Student: How does a binder cover a site where leucines and phenylalanines lie among glutamines and acidic side chains? The target is an HTH merR-type domain-containing protein from Streptococcaceae.

Its sequence is: MNVKEVAKLAGISVRTLHHYDKIGLLVPTRNAWNDYRDYSDDDLDKLQQICFFKACGFPLTEIQHLLGSSTV

The starting 73-residue minibinder is: MSEKLRRYLFYFSFFGKSPERTARRLIRRAKREARKRGDDSPEAFRAVERRIKRGVEKIYEDFIKELEKEENQ

Computed backbone of the complex, before any changes:
Amino acid sequence: MNVKEVAKLAGISVRTLHHYDKIGLLVPTRNAWNDYRDYSDDDLDKLQQICFFKACGFPLTEIQHLLGSSTV
Amino acid sequence: MSEKLRRYLFYFSFFGKSPERTARRLIRRAKREARKRGDDSPEAFRAVERRIKRGVEKIYEDFIKELEKEENQ
Repeated sequence: MNVKEVAKLAGISVRTLHHYDKIGLLVPTRNAWNDYRDYSDDDLDKLQQICFFKACGFPLTEIQHLLGSSTV
Repeated sequence: MSEKLRRYLFYFSFFGKSPERTARRLIRRAKREARKRGDDSPEAFRAVERRIKRGVEKIYEDFIKELEKEENQ
């Protein structure tokens, strides 16, 4: 699923998804043919958790802590 | 169906339909990640648990309000 489809599904912006990728919170694989972001089912599950925590009022830094960001 | 309601359905699609079940899954995930870091403080777990439970209740209330709007239009 590409970034535009994911943004529409989750009700968030493409810019938000790019930010999550940049900070290491949600890092999709890249399509081998065109290098576009390719969100797997595991990525969508993690995105759902991110969105839920955000709706609960957690700031992104705490969400990274709770979800186990690989960078921090 | 409104975009806001679609967003709430996305929130609940993988965790079941009850706020208690949803909160339990999120708490379990947070505990697992804290254990990986060696951050096992019982007090820290209680604080996170309370915040998740309160947040889930608020999201569920907002979801019910959105459903009522769809029925009453």

Tutor: It has to bury oily surface without stranding polar groups. Every structure here, and every gain, loss or tie, is computed rather than measured.

Student: Is binding better after the first trial, Y11M+F14Y?

Tutor: Better, the prediction says, so this becomes the current lead. In helix 1, Met11 keeps tyrosine's backbone hydrogen bond to target Gln48 and its contacts with Cys51 and Phe52, but leaves Ala55. In the following loop, Tyr14 rests against target Leu44, which phenylalanine only grazed. Either substitution could be responsible.

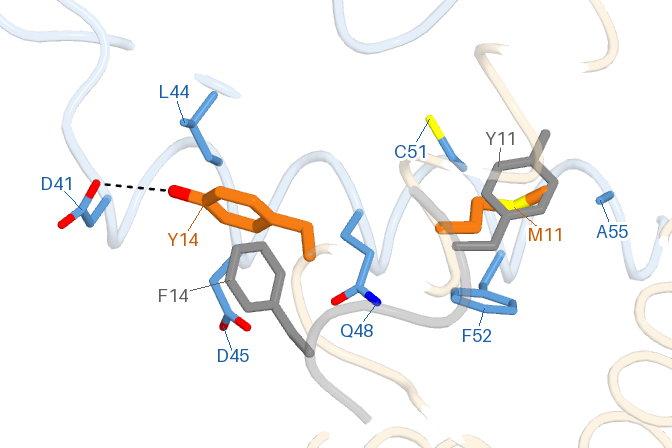
Y11M+F14Y, with old side chains gray, new ones orange and target residues, including Leu44, Gln48 and Phe52, blue. The close-ups each come from a single predicted structure, whose polar contacts are dashed; the description keeps to bonds found in a majority of the models.

Student: Does F10L+F12Q+D39S give the target a stronger partner?

Tutor: No, a far weaker one is predicted. Binder Phe10 lay against target Leu9, Ala10, Leu47, Gln48 and Cys51, and binder Phe12 against target Phe52, while loop position 39 had no stable contact. The variant cannot be placed reliably, so blaming the lost rings is an inference.

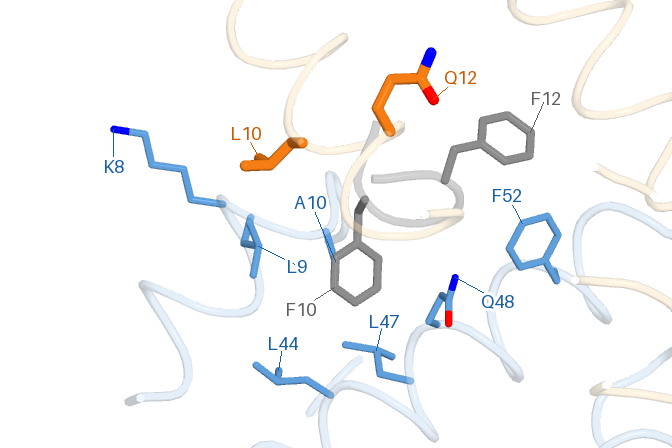
F10L+F12Q laid onto the earlier pose, near target Leu9, Leu47 and Phe52.

Student: What is the net effect of R25E+E33N+R51K?

Tutor: A predicted gain in binding, and all three carry forward. In helix 2, position 25 gives up its salt bridge to target Asp45, and binder Arg29 takes it over. Asn33 adds hydrogen bonds to the target backbone at Leu66 and Leu67. In helix 3, Lys51 trades a salt bridge with target Glu62 for a bond to the backbone of Gly57. The new bonds may help, but their shares can't be separated.

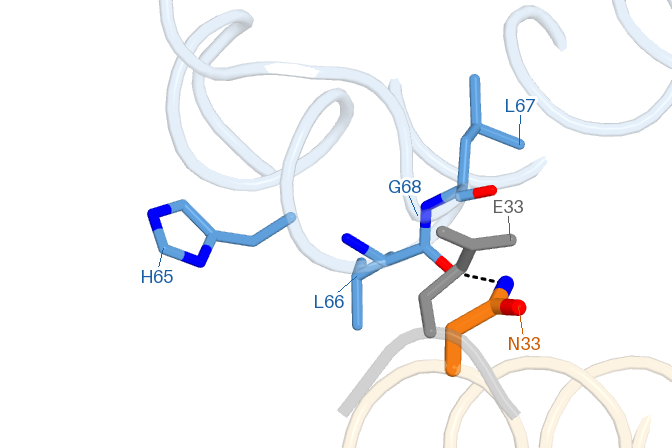
E33N beside target Leu66, Leu67 and Gly68.

Student: What happens when the binder carries R29Q+K51R?

Tutor: Binding is expected to deteriorate. Gln29 loses the bridge to target Asp45 and only brushes Leu66 and Leu67, while Arg51 regains target Glu62. Perhaps the lost bridge outweighs the recovered one, though binder Ser13 also loses its bond to target Gln48.

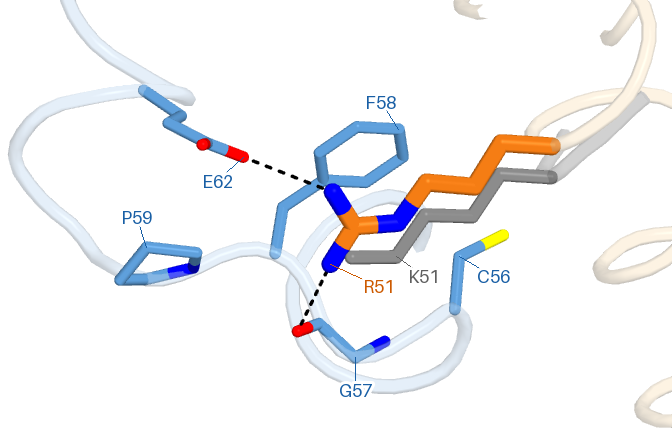
K51R near target Gly57, Phe58 and Glu62.

Student: What does T22I+N33Q+K51R do to affinity?

Tutor: It raises predicted affinity, making this the current lead. In helix 2, Ile22 meets target Phe52 as threonine did, but a hydrocarbon plausibly suits that ring better. Gln33 exchanges asparagine's hydrogen bonds for contact with target His65 and Leu66, and Arg51 keeps the bond to target Gly57. K51R has now accompanied both a loss and a gain, so its own effect is unclear.

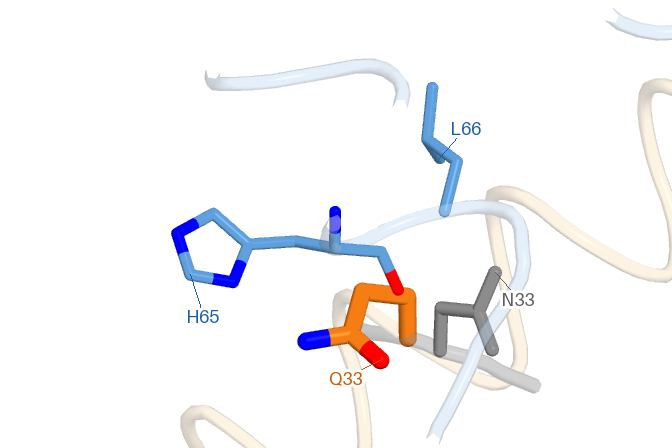
N33Q near target His65 and Leu66, with the old binder laid onto the new pose.

Student: Is binding better after F10Q+F12I+R51I?

Tutor: No, it's predicted to be far worse. The substitutions remove the rings facing target Leu9, Leu47 and Phe52, along with the arginine bonded to target Gly57. No dependable arrangement emerges, so the new contacts are unknown. As before, a large loss accompanies replacing binder Phe10 and Phe12 together.

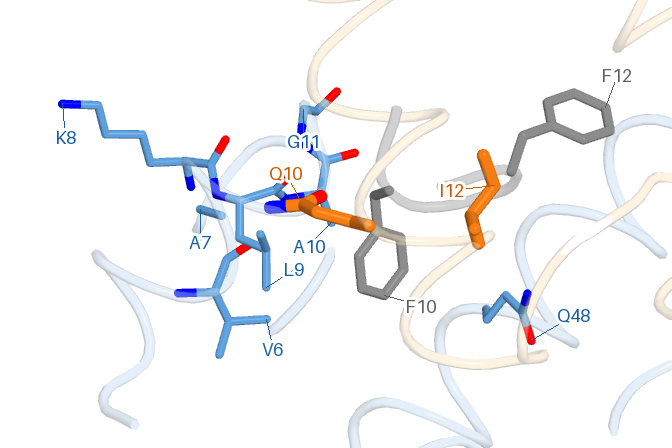
F10Q+F12I laid onto the earlier pose, near target Leu9, Ala10 and Gln48.

Student: Would M11Q+E71L make a stronger partner than the current lead?

Tutor: No, a much weaker one in the prediction. Gln11 keeps methionine's contacts and even adds a hydrogen bond to the backbone of target Cys51. Burying an amide may cost more in lost hydration than that bond repays. Position 71, in helix 3, has no stable contact either way, but that doesn't make its substitution harmless.

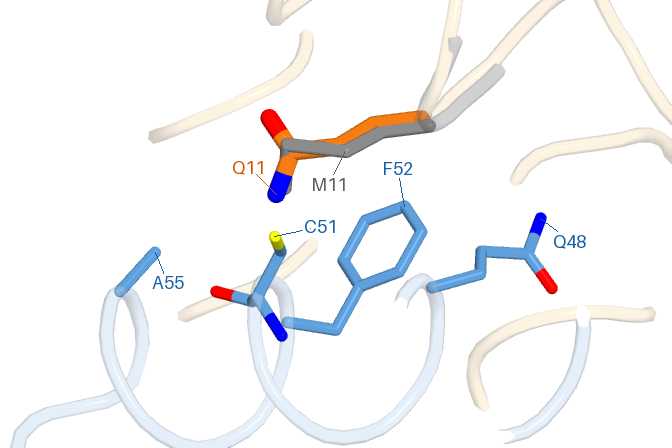
M11Q beside target Gln48, Cys51 and Phe52.

Student: What is the net effect of E3Q+R29L?

Tutor: A gain in computed binding, and both are kept. In helix 1, Gln3 settles against target Gly11, which glutamate hardly reached. Binder Arg29 had come to hydrogen-bond with target Gln49 and the Leu67 backbone while lying against Phe53 and Leu66. Leu29 touches only target Phe53, and binder Arg32 gains a bond to the target's Leu66 backbone. Removing a charge from oily surroundings may be worth more than the lost contacts.

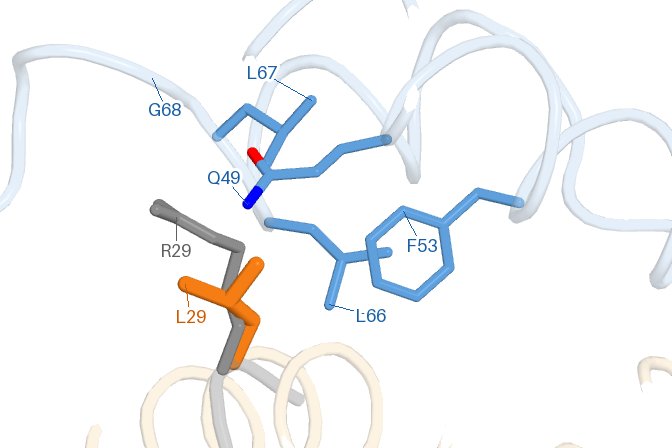
R29L near target Gln49, Phe53 and Leu67.

Student: What happens to binding with F10S+F15Q+I52Y?

Tutor: It is expected to fall sharply. The binder gives up Phe10, the loop's Phe15, which covered target Leu44, Asp45 and Gln48, and helix 3's Ile52, which met target Phe58. Every replacement is more polar, a plausible cause, but the variant's placement is too uncertain to show new contacts.

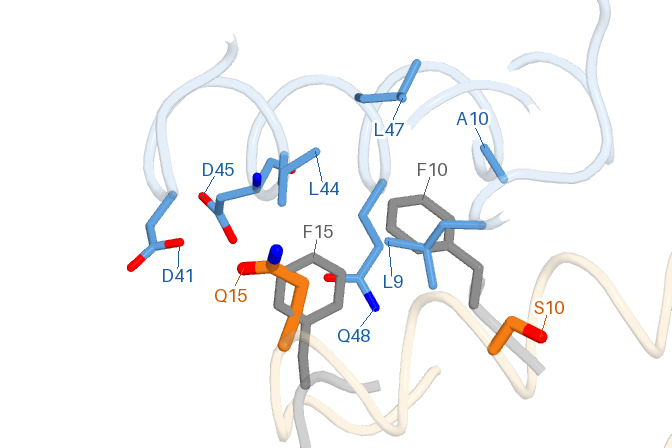
F10S+F15Q with target Leu9, Leu44, Leu47 and Gln48.

Student: What does R6T+K17Y+L26F do to affinity?

Tutor: It lowers predicted affinity greatly. Thr6 in helix 1 removes a positive charge near target Lys8, but Tyr17 in the loop forfeits a salt bridge to target Asp45. In helix 2, Phe26 meets the same target residues as leucine, Gln49, Phe52 and Phe53, while binder Leu29 loses its contact. Crowding by the ring or the missing bridge could be responsible.

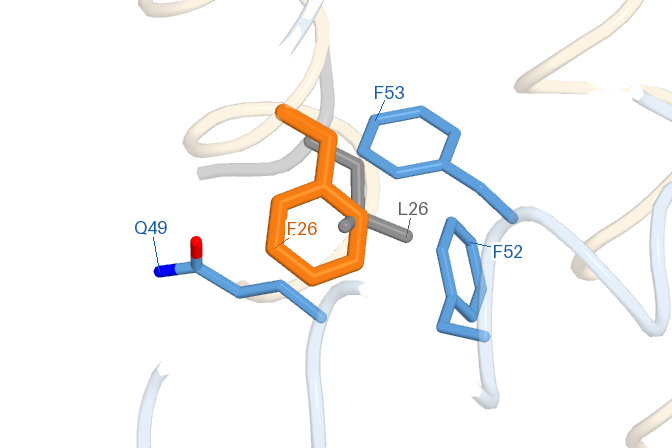
L26F against target Gln49, Phe52 and Phe53.

Student: Is binding better after K17G+K65R?

Tutor: No, modelled binding is worse. Gly17 cannot bridge to target Asp45 and may loosen the loop. Position 65 in helix 3 makes no lasting contact with either side chain, so K17G is the likelier cause.

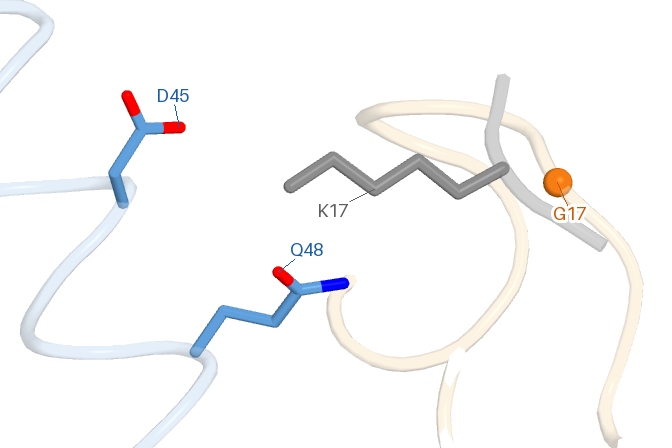
K17G near target Asp45 and Gln48.

Student: Does K17G+E71L give the target a stronger partner?

Tutor: No, a far weaker one is predicted. The same bridge goes, and binder Val56 also leaves target Phe52. The drop exceeds the previous trial's, hinting that E71L has its own cost despite making no stable contact. That also weakens the case against Gln11, which came paired with it.

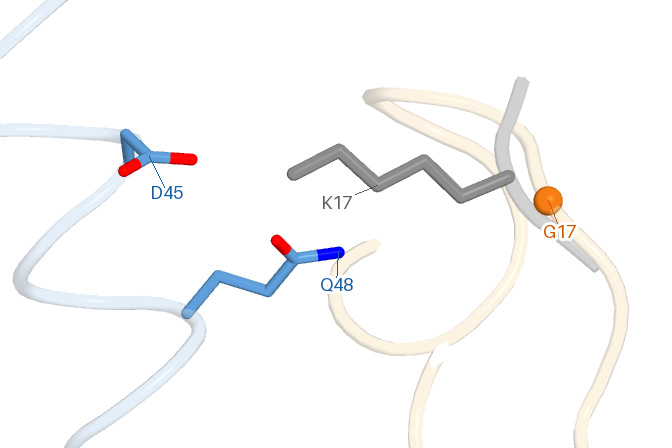
K17G with target Asp45 and Gln48.

Student: What is the net effect of F15G+E25R?

Tutor: A large loss in predicted binding. Gly15 abandons the ring's contacts with target Leu44, Asp45 and Gln48. Arg25 recovers its bridge to target Asp45, which apparently cannot make up for the missing ring or a more flexible loop.

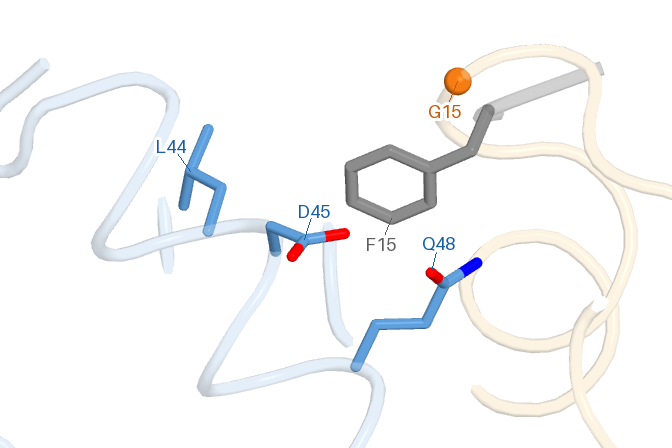
F15G beside target Leu44, Asp45 and Gln48.

Student: What happens when the binder carries I27V+K58Q?

Tutor: Binding is expected to stay about level, and the current lead stands. Neither position, in helices 2 and 3 respectively, holds the target before or after. Binder Lys17 loses its bridge to target Asp45 here too, so that bridge alone may not explain the losses with Gly17 or Tyr17.

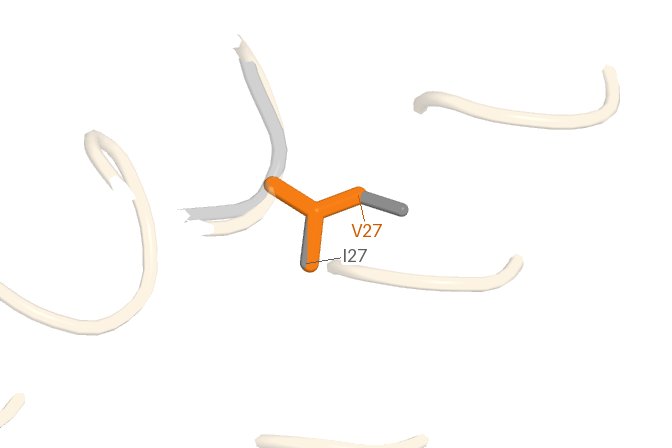
I27V, with no target residue close enough to draw.

Student: What does Q3E+I22V do to affinity?

Tutor: It lowers computed affinity. Glu3 still touches target Gly11, and Val22 still touches target Phe52, though binder Val56 loses that ring. The smaller valine may cover it less fully, or the restored charge may be unwelcome. The contacts don't settle it.

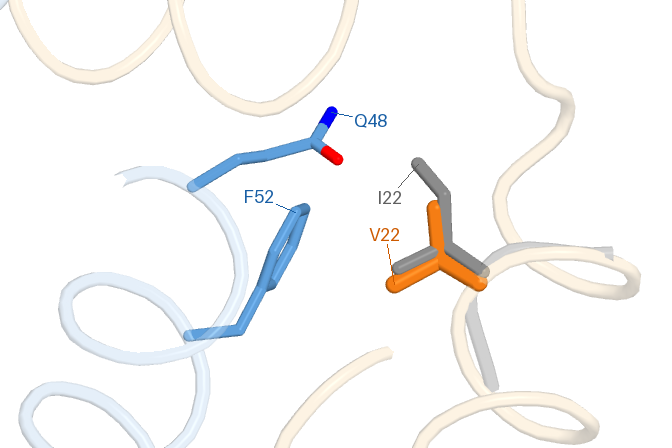
I22V near target Gln48 and Phe52.

Student: Is binding better after R7I+M11L+L26I?

Tutor: No, it's far worse in the prediction. Ile7 in helix 1 loses arginine's hydrogen bond to the backbone of target Gly11. Leu11 keeps methionine's contacts, but Ile26 loses target Gln49, and binder Leu29 parts from target Phe53. Both the lost bond and the altered shapes may matter.

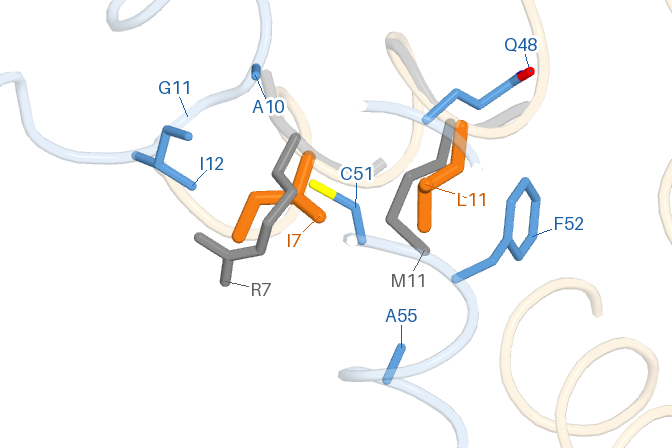
R7I+M11L near target Gly11, Cys51 and Phe52.

Student: Which design comes out best overall?

Tutor: The one carrying E3Q+Y11M+F14Y+T22I+R25E+R29L+E33Q, with position 51 back at arginine. It is predicted to bind far better than the start, with a confidently modelled interface.

Its sequence is: MSQKLRRYLFMFSYFGKSPERIARELIRLAKRQARKRGDDSPEAFRAVERRIKRGVEKIYEDFIKELEKEENQ

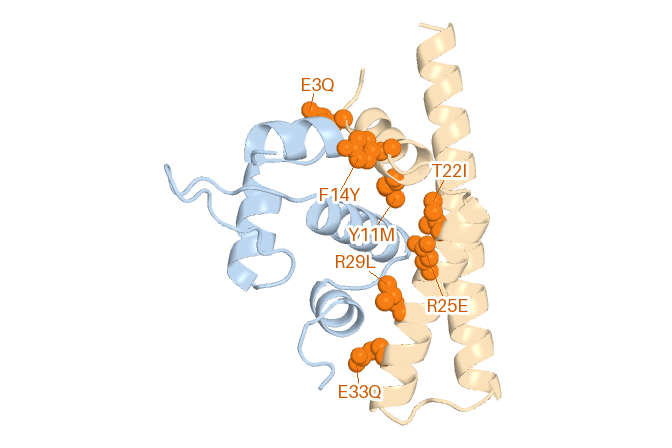
The final complex, with the target pale blue, the binder pale orange and side chains that differ from the start as orange spheres.

Student: So what does this target want from a binder?

Tutor: The predictions favor a closely fitted hydrophobic center, though substitutions came in groups and individual preferences are inferred. On the binder, that means aromatic Phe10, Tyr14 and Phe15 over the target patch around Leu9, Leu44 and Gln48. It also means nonpolar Met11, Phe12, Ile22, Leu26 and Leu29 around target Phe52 and Phe53, and Ile52 against target Phe58.

At the edges they favor long polar side chains: binder Arg7, Arg32 and Arg51 bonding to the target backbone, and Lys17 and Arg37 facing target Asp45 and Glu62. They argue against shrinking the phenylalanines or making them polar, putting glycine at 15 or 17, and assuming that hydrophobic residues are interchangeable at 26. Even binder Glu71, which makes no stable contact, seems best left alone.